The target is a MIP18 family-like domain-containing protein from Pseudomonadota, possibly a single domain of it.

Target sequence: MKSTKTTEVWQVLSRVCDPELDEPITDLNFIEEVIISESGSVKVKFRLPTAWCSPNFAWLMASGIQNEISNLPWVKNVQPILRDHIFGDKINEGLTAGNSFGEVFAGEANGDIEEVKKKFIIKAFQRRQELVIKDLLKEGIKVSELLSMNLNDLRSFNYSNDEADNNRHRYIEAHENVTASNSAAFIDENEEQIKLENFKIRMEKLRATRLNMEFTGSVCRSLLKVRDKSELTEEKV

Starting minibinder: NDFKDYVIKSELKIEKLAKKALKEKDPKAKKKGKKEVQKESHKLLNDLFLNIDEFFLFDFKEIRKIFKKIIKLMKKLF

This is the structural model for those sequences.
Amino acid sequence: MKSTKTTEVWQVLSRVCDPELDEPITDLNFIEEVIISESGSVKVKFRLPTAWCSPNFAWLMASGIQNEISNLPWVKNVQPILRDHIFGDKINEGLTAGNSFGEVFAGEANGDIEEVKKKFIIKAFQRRQELVIKDLLKEGIKVSELLSMNLNDLRSFNYSNDEADNNRHRYIEAHENVTASNSAAFIDENEEQIKLENFKIRMEKLRATRLNMEFTGSVCRSLLKVRDKSELTEEKV
Amino acid sequence: NDFKDYVIKSELKIEKLAKKALKEKDPKAKKKGKKEVQKESHKLLNDLFLNIDEFFLFDFKEIRKIFKKIIKLMKKLF
């Protein structure tokens, strides 16, 4: 019984992604512990790669944990517990109280959380779109043909490998975050179908987004390798 | 451009903070200085993530050099 509920919690946790990497926080090993009570209370202890991760990104991940787990029908409440972060107590207390980011960080120079969230959504969408387009091109689909596809055409396409199928699944999820109404498979951020004459420019933009995300992720990982040994000692106490 | 100038200014601020922390003899004040260096370095990385698509045309080499300087200073400090 705990193993079934534990499996469900870990499954929905994998839907929460790091905004810089567009990778599940479960794959990044951010989750330290999941504690499930008999009453349906769920605690999730997690750490980010650095104590100084932007409160915007930390909030998006912590609130994502809370939201995804709260959708499970047996869950009564969710307590994400961000450990070893300069704003951890503030974030944890604010989310437990049901406060917004703006309420918790009022008067601080952290920017508009909705603008940050929108940029994350757009970058994930662009990254995933490139992968699916490349997969279709590898299958021999012509550009004019792929640009005319709707979502049903994309859902029904027969891929020869699991990676391409996973890429499609993740792209359709991101597409739903961009538009509720346009059924064209390949749209831009203005919800407009990508035109054949603009395909080259579109692919250049998608490549730039990929390279930018890969670069920032590489720098982030390099900064993580430089860690204060005194912080590690404090954690053990 | 304006973003590139911001990156340069931020690196200079990080250098100043790192040099101050390296000279600090009080362990508590030194620890606080180290945390400030780390905080400003990560803030710069986050701002890069949020802004790079609007201003960046392939100046990875220059920005990579700036972050290498920051990482070298942090290695001396930590």
């Amino acid at each position: 019984m705990k193993s079934t509920k534990t499996t469900e919690v870990w499954q929905v946790l994998s839907r929460v992604c790091d905004p810089e990497l567009d990778e599940p926080i479960t794959d990044l090993n951010f989750i330290e512990e999941v504690i499930i009570s008999e009453s349906g209370s769920v605690k999730v202890k997690f750490r980010l790669p650095t104590a100084w991760c932007s409160p915007n990104f930390a909030w998006l991940m912590a609130s994502g944990i809370q939201n995804e787990i709260s959708n499970l029908p047996w869950v009564k409440n969710v307590q994400p517990i961000l450990r070893d972060h300069i704003f951890g107590d503030k974030i944890n207390e604010g989310l437990t109280a049901g406060n917004s980011f703006g309420e918790v960080f009022a008067g601080e120079a952290n920017g508009d959380i909705e603008e940050v969230k929108k940029k994350f959504i757009i970058k994930a969408f662009q990254r995933r779109q490139e992968l699916v387009i490349k997969d279709l091109l590898k299958e021999g689909i012509k550009v004019s043909e792929l640009l005319s596809m709707n979502l049903n055409d994309l859902r029904s396409f027969n891929y020869s490998n699991d990676e391409a199928d996973n890429n499609r699944h993740r792209y359709i999820e991101a597409h739903e975050n961009v538009t509720a109404s346009n059924s064209a498979a390949f749209i831009d951020e203005n919800e407009e179908q990508i035109k054949l004459e603009n395909f080259k420019i579109r692919m250049e933009k998608l490549r730039a987004t990929r390279l930018n995300m890969e670069f920032t992720g590489s720098v982030c990982r390099s900064l993580l390798k430089v860690r204060d040994k005194s912080e590690l000692t404090e954690e053990k106490v | 451009n304006d973003f590139k100038d911001y990156v340069i200014k931020s690196e200079l601020k990080i250098e100043k903070l790192a040099k101050k922390a390296l000279k600090e003899k009080d362990p508590k004040a030194k620890k606080k200085g180290k945390k400030e260096v780390q905080k400003e370095s990560h803030k710069l990385l986050n701002d890069l993530f949020l802004n790079i698509d609007e201003f960046f045309l392939f100046d990875f080499k220059e920005i990579r050099k700036i972050f290498k300087k920051i990482i070298k200073l942090m290695k001396k400090l930590f």

Every structure and every change in binding here is a computed prediction, and none has been checked by measurement.

We begin with K39M, in the binder's second helix, where the lysine rests against the target's W52. The predicted affinity improves on the starting design, so this becomes the current lead. The methionine keeps W52 and also reaches the target's I86, while the binder's H42 picks up the target's L223. An uncharged, flexible chain probably suits this greasy patch better.

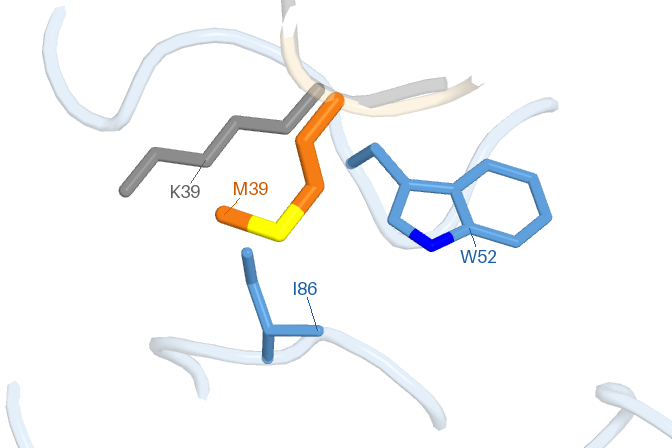
K39M beside the target's W52 and I86, with the old side chain gray, the new one orange and target residues blue. The close-ups each come from a single predicted structure, whose polar contacts are dashed; the text follows the consensus of the predictions, so the two can differ.

Next is F60M, in the binder's fourth helix, where the phenylalanine touches the target's N212 and F215. This binder is predicted to bind about as strongly as the current lead, and we keep F60. Methionine holds on to F215 but loses N212, and some hydrogen bonds elsewhere go too. A ring seems dispensable here if the replacement is still hydrophobic.

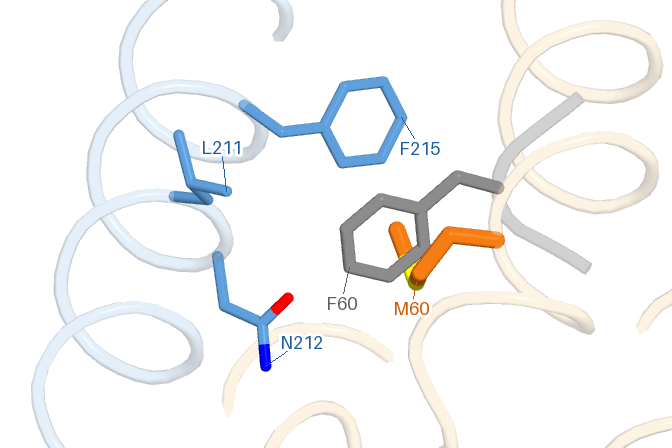
F60M with the target's L211, N212 and F215.

K34L changes a second-helix lysine that makes no lasting contact with the target. In the prediction, this binder underperforms the current lead, and the mutation is dropped. The complex cannot be placed with confidence, so contacts offer no explanation.

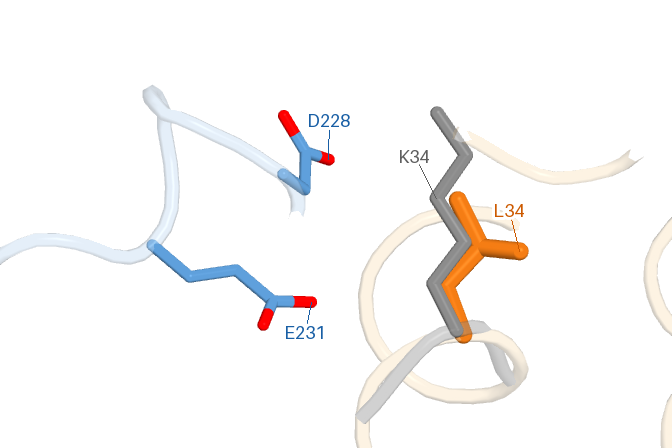
K34L laid onto the earlier design's pose, with the target's D228 and E231.

Further along that helix comes L45K. The leucine lies against the target's V219, C220 and L223. Predicted affinity improves greatly, and this is now the current lead. The lysine still touches V219 and C220, adds T216 and forms a salt bridge with the target's E20. Its carbon chain probably does much of the leucine's job while its charged tip reaches the acid. Nearby, the binder's S41 gains L223 and its N51 gains a hydrogen bond to the target's K119.

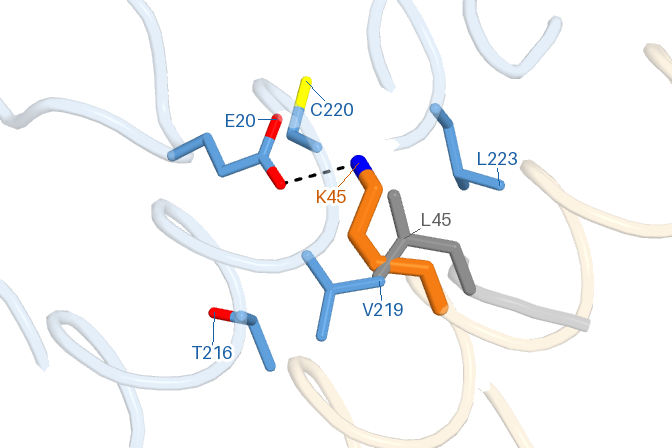
L45K with the target's E20, T216, V219, C220 and L223.

Back in the fourth helix, F67H replaces a ring that sits on the target's V219. The modelled binding is far weaker than the current lead's, so F67 stays. Histidine leaves V219 for F215 and hydrogen-bonds to that residue's backbone and to the target's S218, and the binder shifts. The new bonds apparently cannot repay the lost hydrophobic contact.

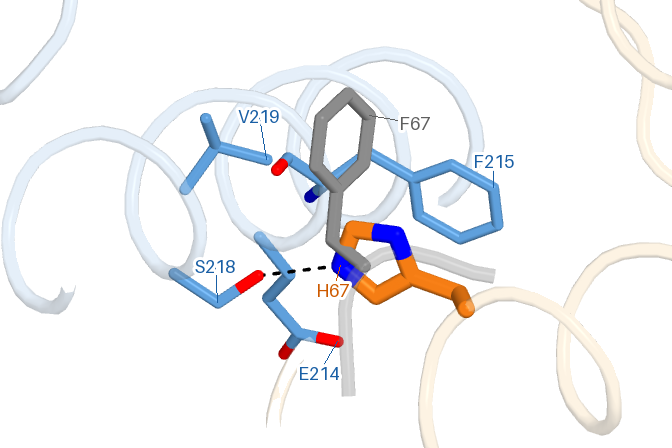
F67H, with the old binder laid onto the new pose, near the target's F215, S218 and V219.

N46F alters a second-helix asparagine that touches the target's F57. This binder is expected to underperform the current lead, and we set it aside. The ring reaches the target's S54, N56 and V116 as well as F57, but the pose moves. The binder's L50 loses V116, and its F49 loses a backbone hydrogen bond to the target's K123. The added bulk may displace its neighbours.

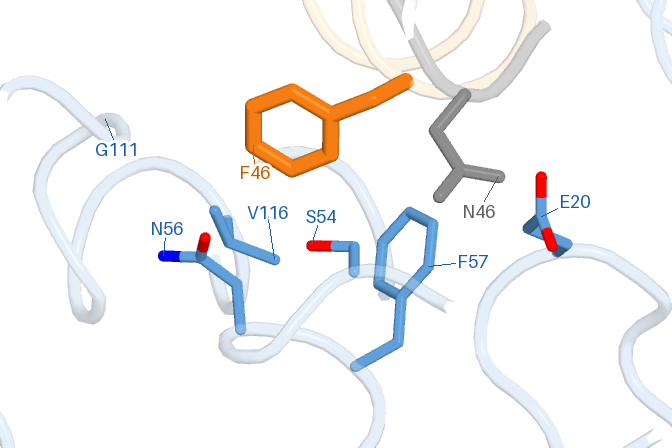
N46F with the target's S54, N56, F57 and V116.

Now take F49N. This second-helix phenylalanine nestles among the target's P19, E20, F57, F120, K123, M213 and T216, with its backbone bonded to K123. Computed affinity declines steeply, and the current lead stands. Asparagine hydrogen-bonds to E20 and K123 but gives up P19, F57 and M213, and the binder shifts. It is probably too small and polar to fill the pocket.

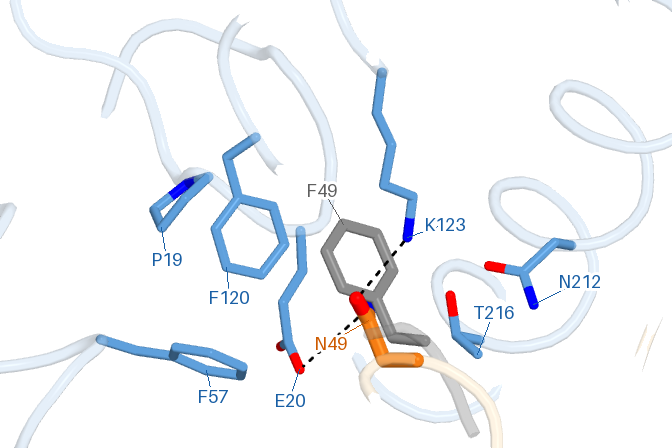
F49N with the target's P19, E20, F57, F120, K123 and T216.

F49D puts aspartate in place of the same pocket-bound ring. Binding is predicted to be far weaker than the current lead's, so it is not kept. No reliable pose emerges. Plausibly the pocket is left underfilled, now with a negative charge close to the target's E20.

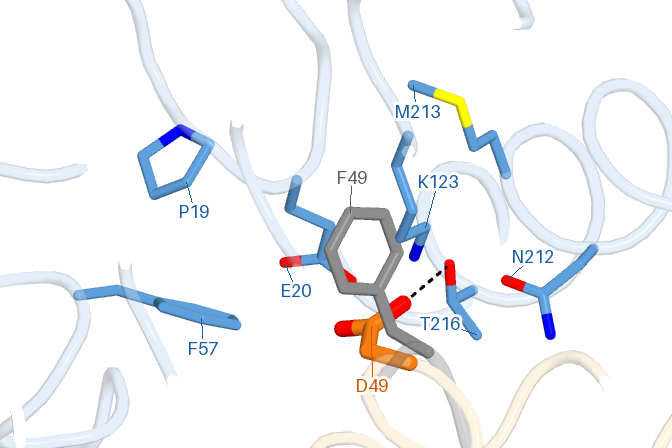
F49D with the target's P19, E20, F57, K123 and M213.

The next step is I71N, in the fourth helix, where the isoleucine touches the target's S222. The modelled binder falls far short of the current lead and is discarded. Asparagine hydrogen-bonds to the target's S218 instead, and the pose shifts, loosening the binder's F49 from T216 and K123. A nonpolar side chain here may help keep the helix in register.

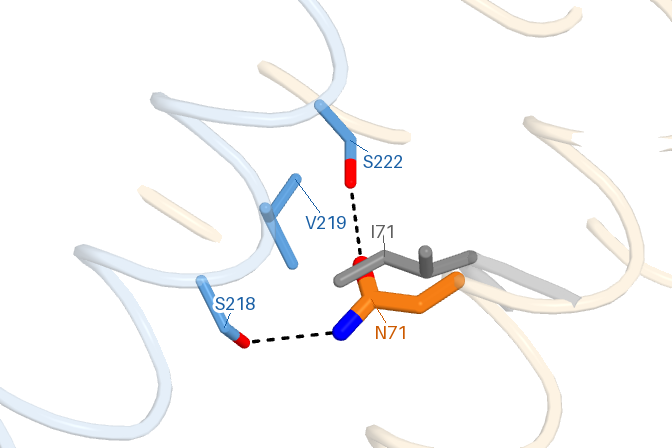
I71N, with the old binder laid onto the new pose, near the target's S218, V219 and S222.

With F49Y we return to the ring lying between the target's P19, F57 and M213. Predicted affinity is essentially unchanged, and the current lead keeps its phenylalanine. Tyrosine retains nearly all the same contacts and adds a hydrogen bond to the backbone of P19. This suggests that filling the pocket with a ring matters more than the extra bond.

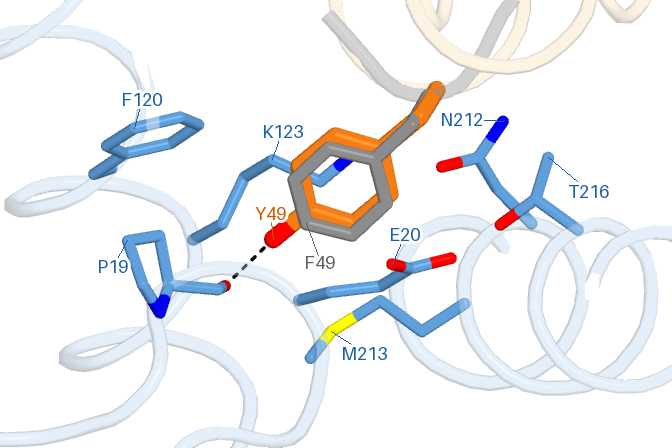
F49Y with the target's P19, E20, K123, M213 and T216.

I52E takes us to the binder's third helix, where the isoleucine touches the target's T209 and N212. This binder is predicted to bind far more weakly than the current lead, and we leave it behind. Glutamate trades those contacts for salt bridges with the target's K119 and K123, while the binder's N51 loses its bond to K119. The charge pairs probably fail to cover the cost of lost packing and of stripping water from an acid.

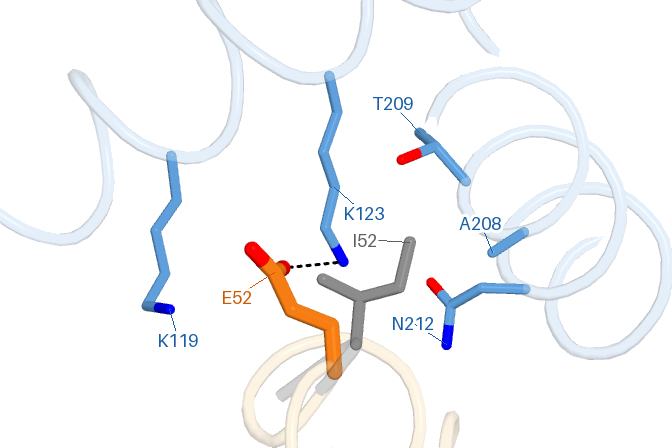
I52E with the target's K119, K123, T209 and N212.

F67N revisits the binder's ring on the target's V219. By prediction it badly underperforms the current lead, so F67 remains. Like histidine, asparagine moves to the target's F215 and S218, and the pose shifts. Both results point to a need for hydrophobic contact with V219.

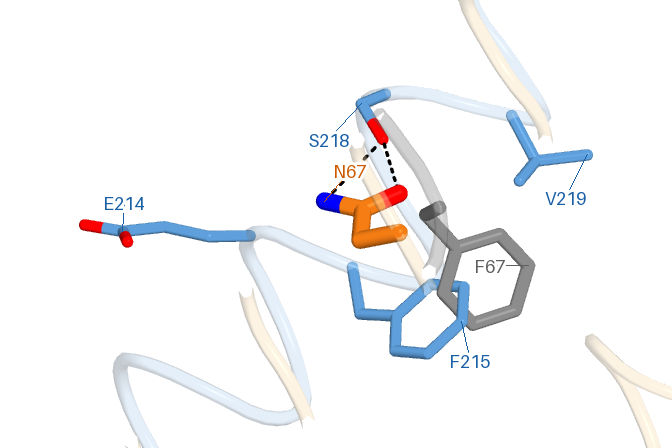
F67N, with the old binder laid onto the new pose, near the target's F215, S218 and V219.

R64Q changes a fourth-helix arginine that only grazes the target's F215. Computed affinity shows no real departure from the current lead, which stays as it is. Glutamine is just as peripheral, so the charge here seems to matter little.

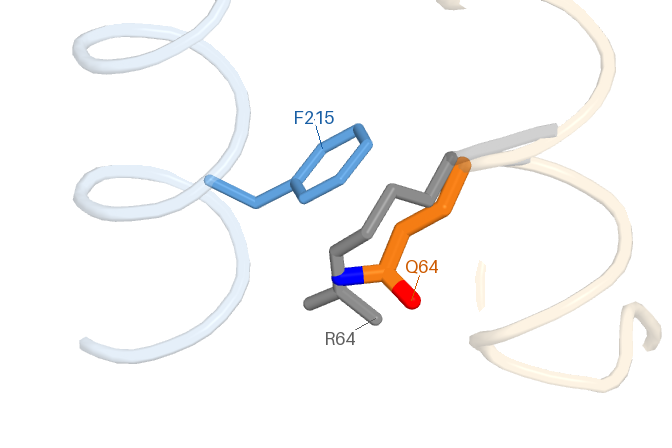
R64Q with the target's F215.

I52V shortens the binder's isoleucine next to the target's T209 and N212. This binder is predicted to bind more strongly and takes over as the current lead. Valine keeps N212 and exchanges T209 for the target's A208 and K123, although the binder's L50 loses a backbone hydrogen bond to the target's K119. A smaller side chain that is still nonpolar may simply seat better.

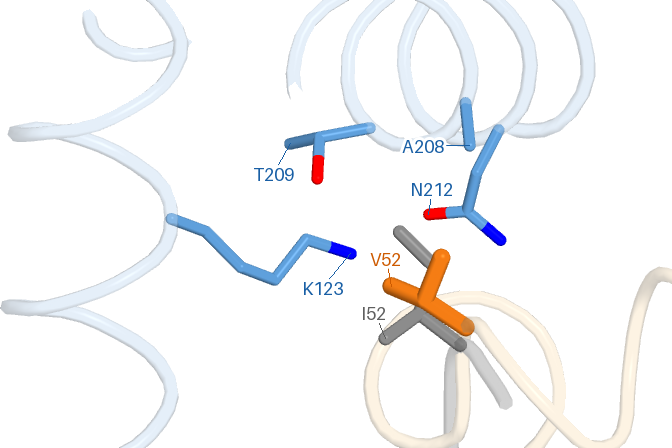
I52V with the target's K123, A208, T209 and N212.

We now try F67H with V52 in place, the binder's phenylalanine still resting on the target's V219. The modelled binder falls far below the current lead and is rejected. As before, histidine bonds to S218 and the F215 backbone, and the pose moves. The valine evidently does not make up for leaving V219.

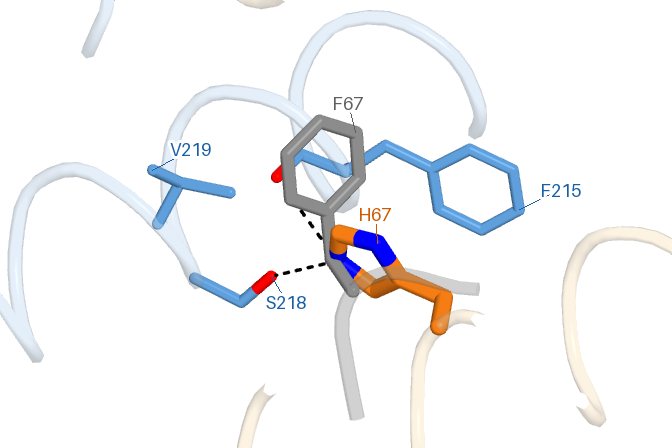
F67H, with the old binder laid onto the new pose, beside the target's F215, S218 and V219.

N51D sits in the loop after the binder's second helix, where asparagine hydrogen-bonds to the target's K119. Predicted affinity declines, and we keep N51. Aspartate turns the bond into a salt bridge, but the binder's M39 loses the target's F87 and its L50 loses the target's F57. The charge pair may gain too little over a neutral bond to offset these losses.

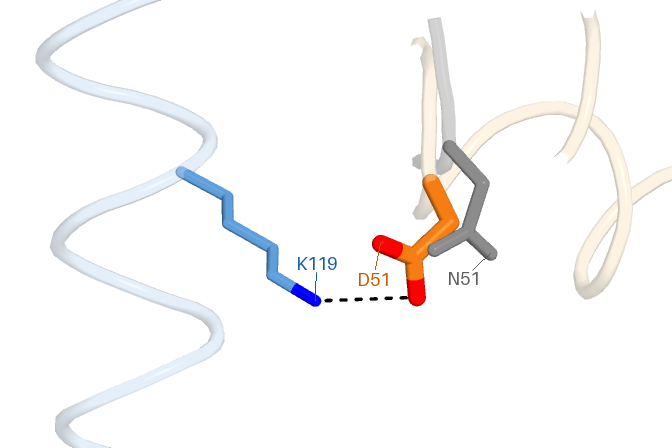
N51D with the target's K119.

F49S replaces the binder's ring in the pocket lined by the target's P19, E20, F57, K123, M213 and T216. Expected binding is far weaker than the current lead's, and the mutation is dropped. Serine hydrogen-bonds to E20 and K123 but leaves the other walls untouched. As with asparagine, polar bonds seem unable to replace aromatic bulk.

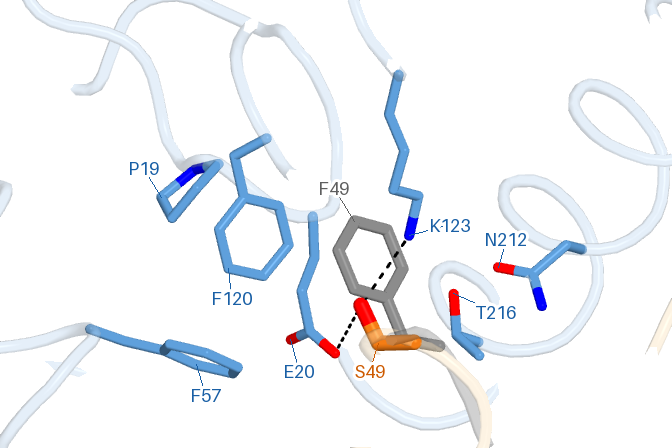
F49S with the target's P19, E20, F57, K123 and T216.

The best design overall carries K39M, L45K and I52V. It has a confidently modelled interface and is predicted to bind far better than the starting design.

Final sequence: NDFKDYVIKSELKIEKLAKKALKEKDPKAKKKGKKEVQMESHKLKNDLFLNVDEFFLFDFKEIRKIFKKIIKLMKKLF

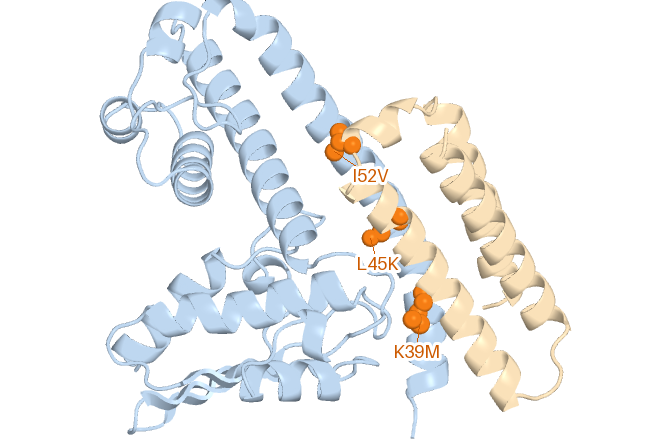
The final complex, with the target pale blue, the binder pale orange and the side chains that differ from the start as orange spheres.

So what does this target want? The predictions favor an aromatic ring, phenylalanine or tyrosine, at binder position 49, in the pocket formed by the target's P19, F57 and M213. They favor lysine at 45, lying along the target's V219 and C220 and pairing with its E20. Along the fourth helix they favor hydrophobic F67 and I71, with F67 on the target's V219. Methionine suits 39, by the target's I86 and F87, and a compact valine suits 52, by its A208 and N212. Positions 60 and 64 tolerate the substitutions tried.

The predictions argue against small polar residues at 49, polar ones at 67 or 71, acids at 51 or 52, a bulky ring at 46 and, for unclear reasons, leucine at 34. Above all, they favor keeping the hydrophobic contacts: a new hydrogen bond or salt bridge accompanies a predicted gain at 45, where most of the packing survives, and accompanies losses where it takes the packing's place.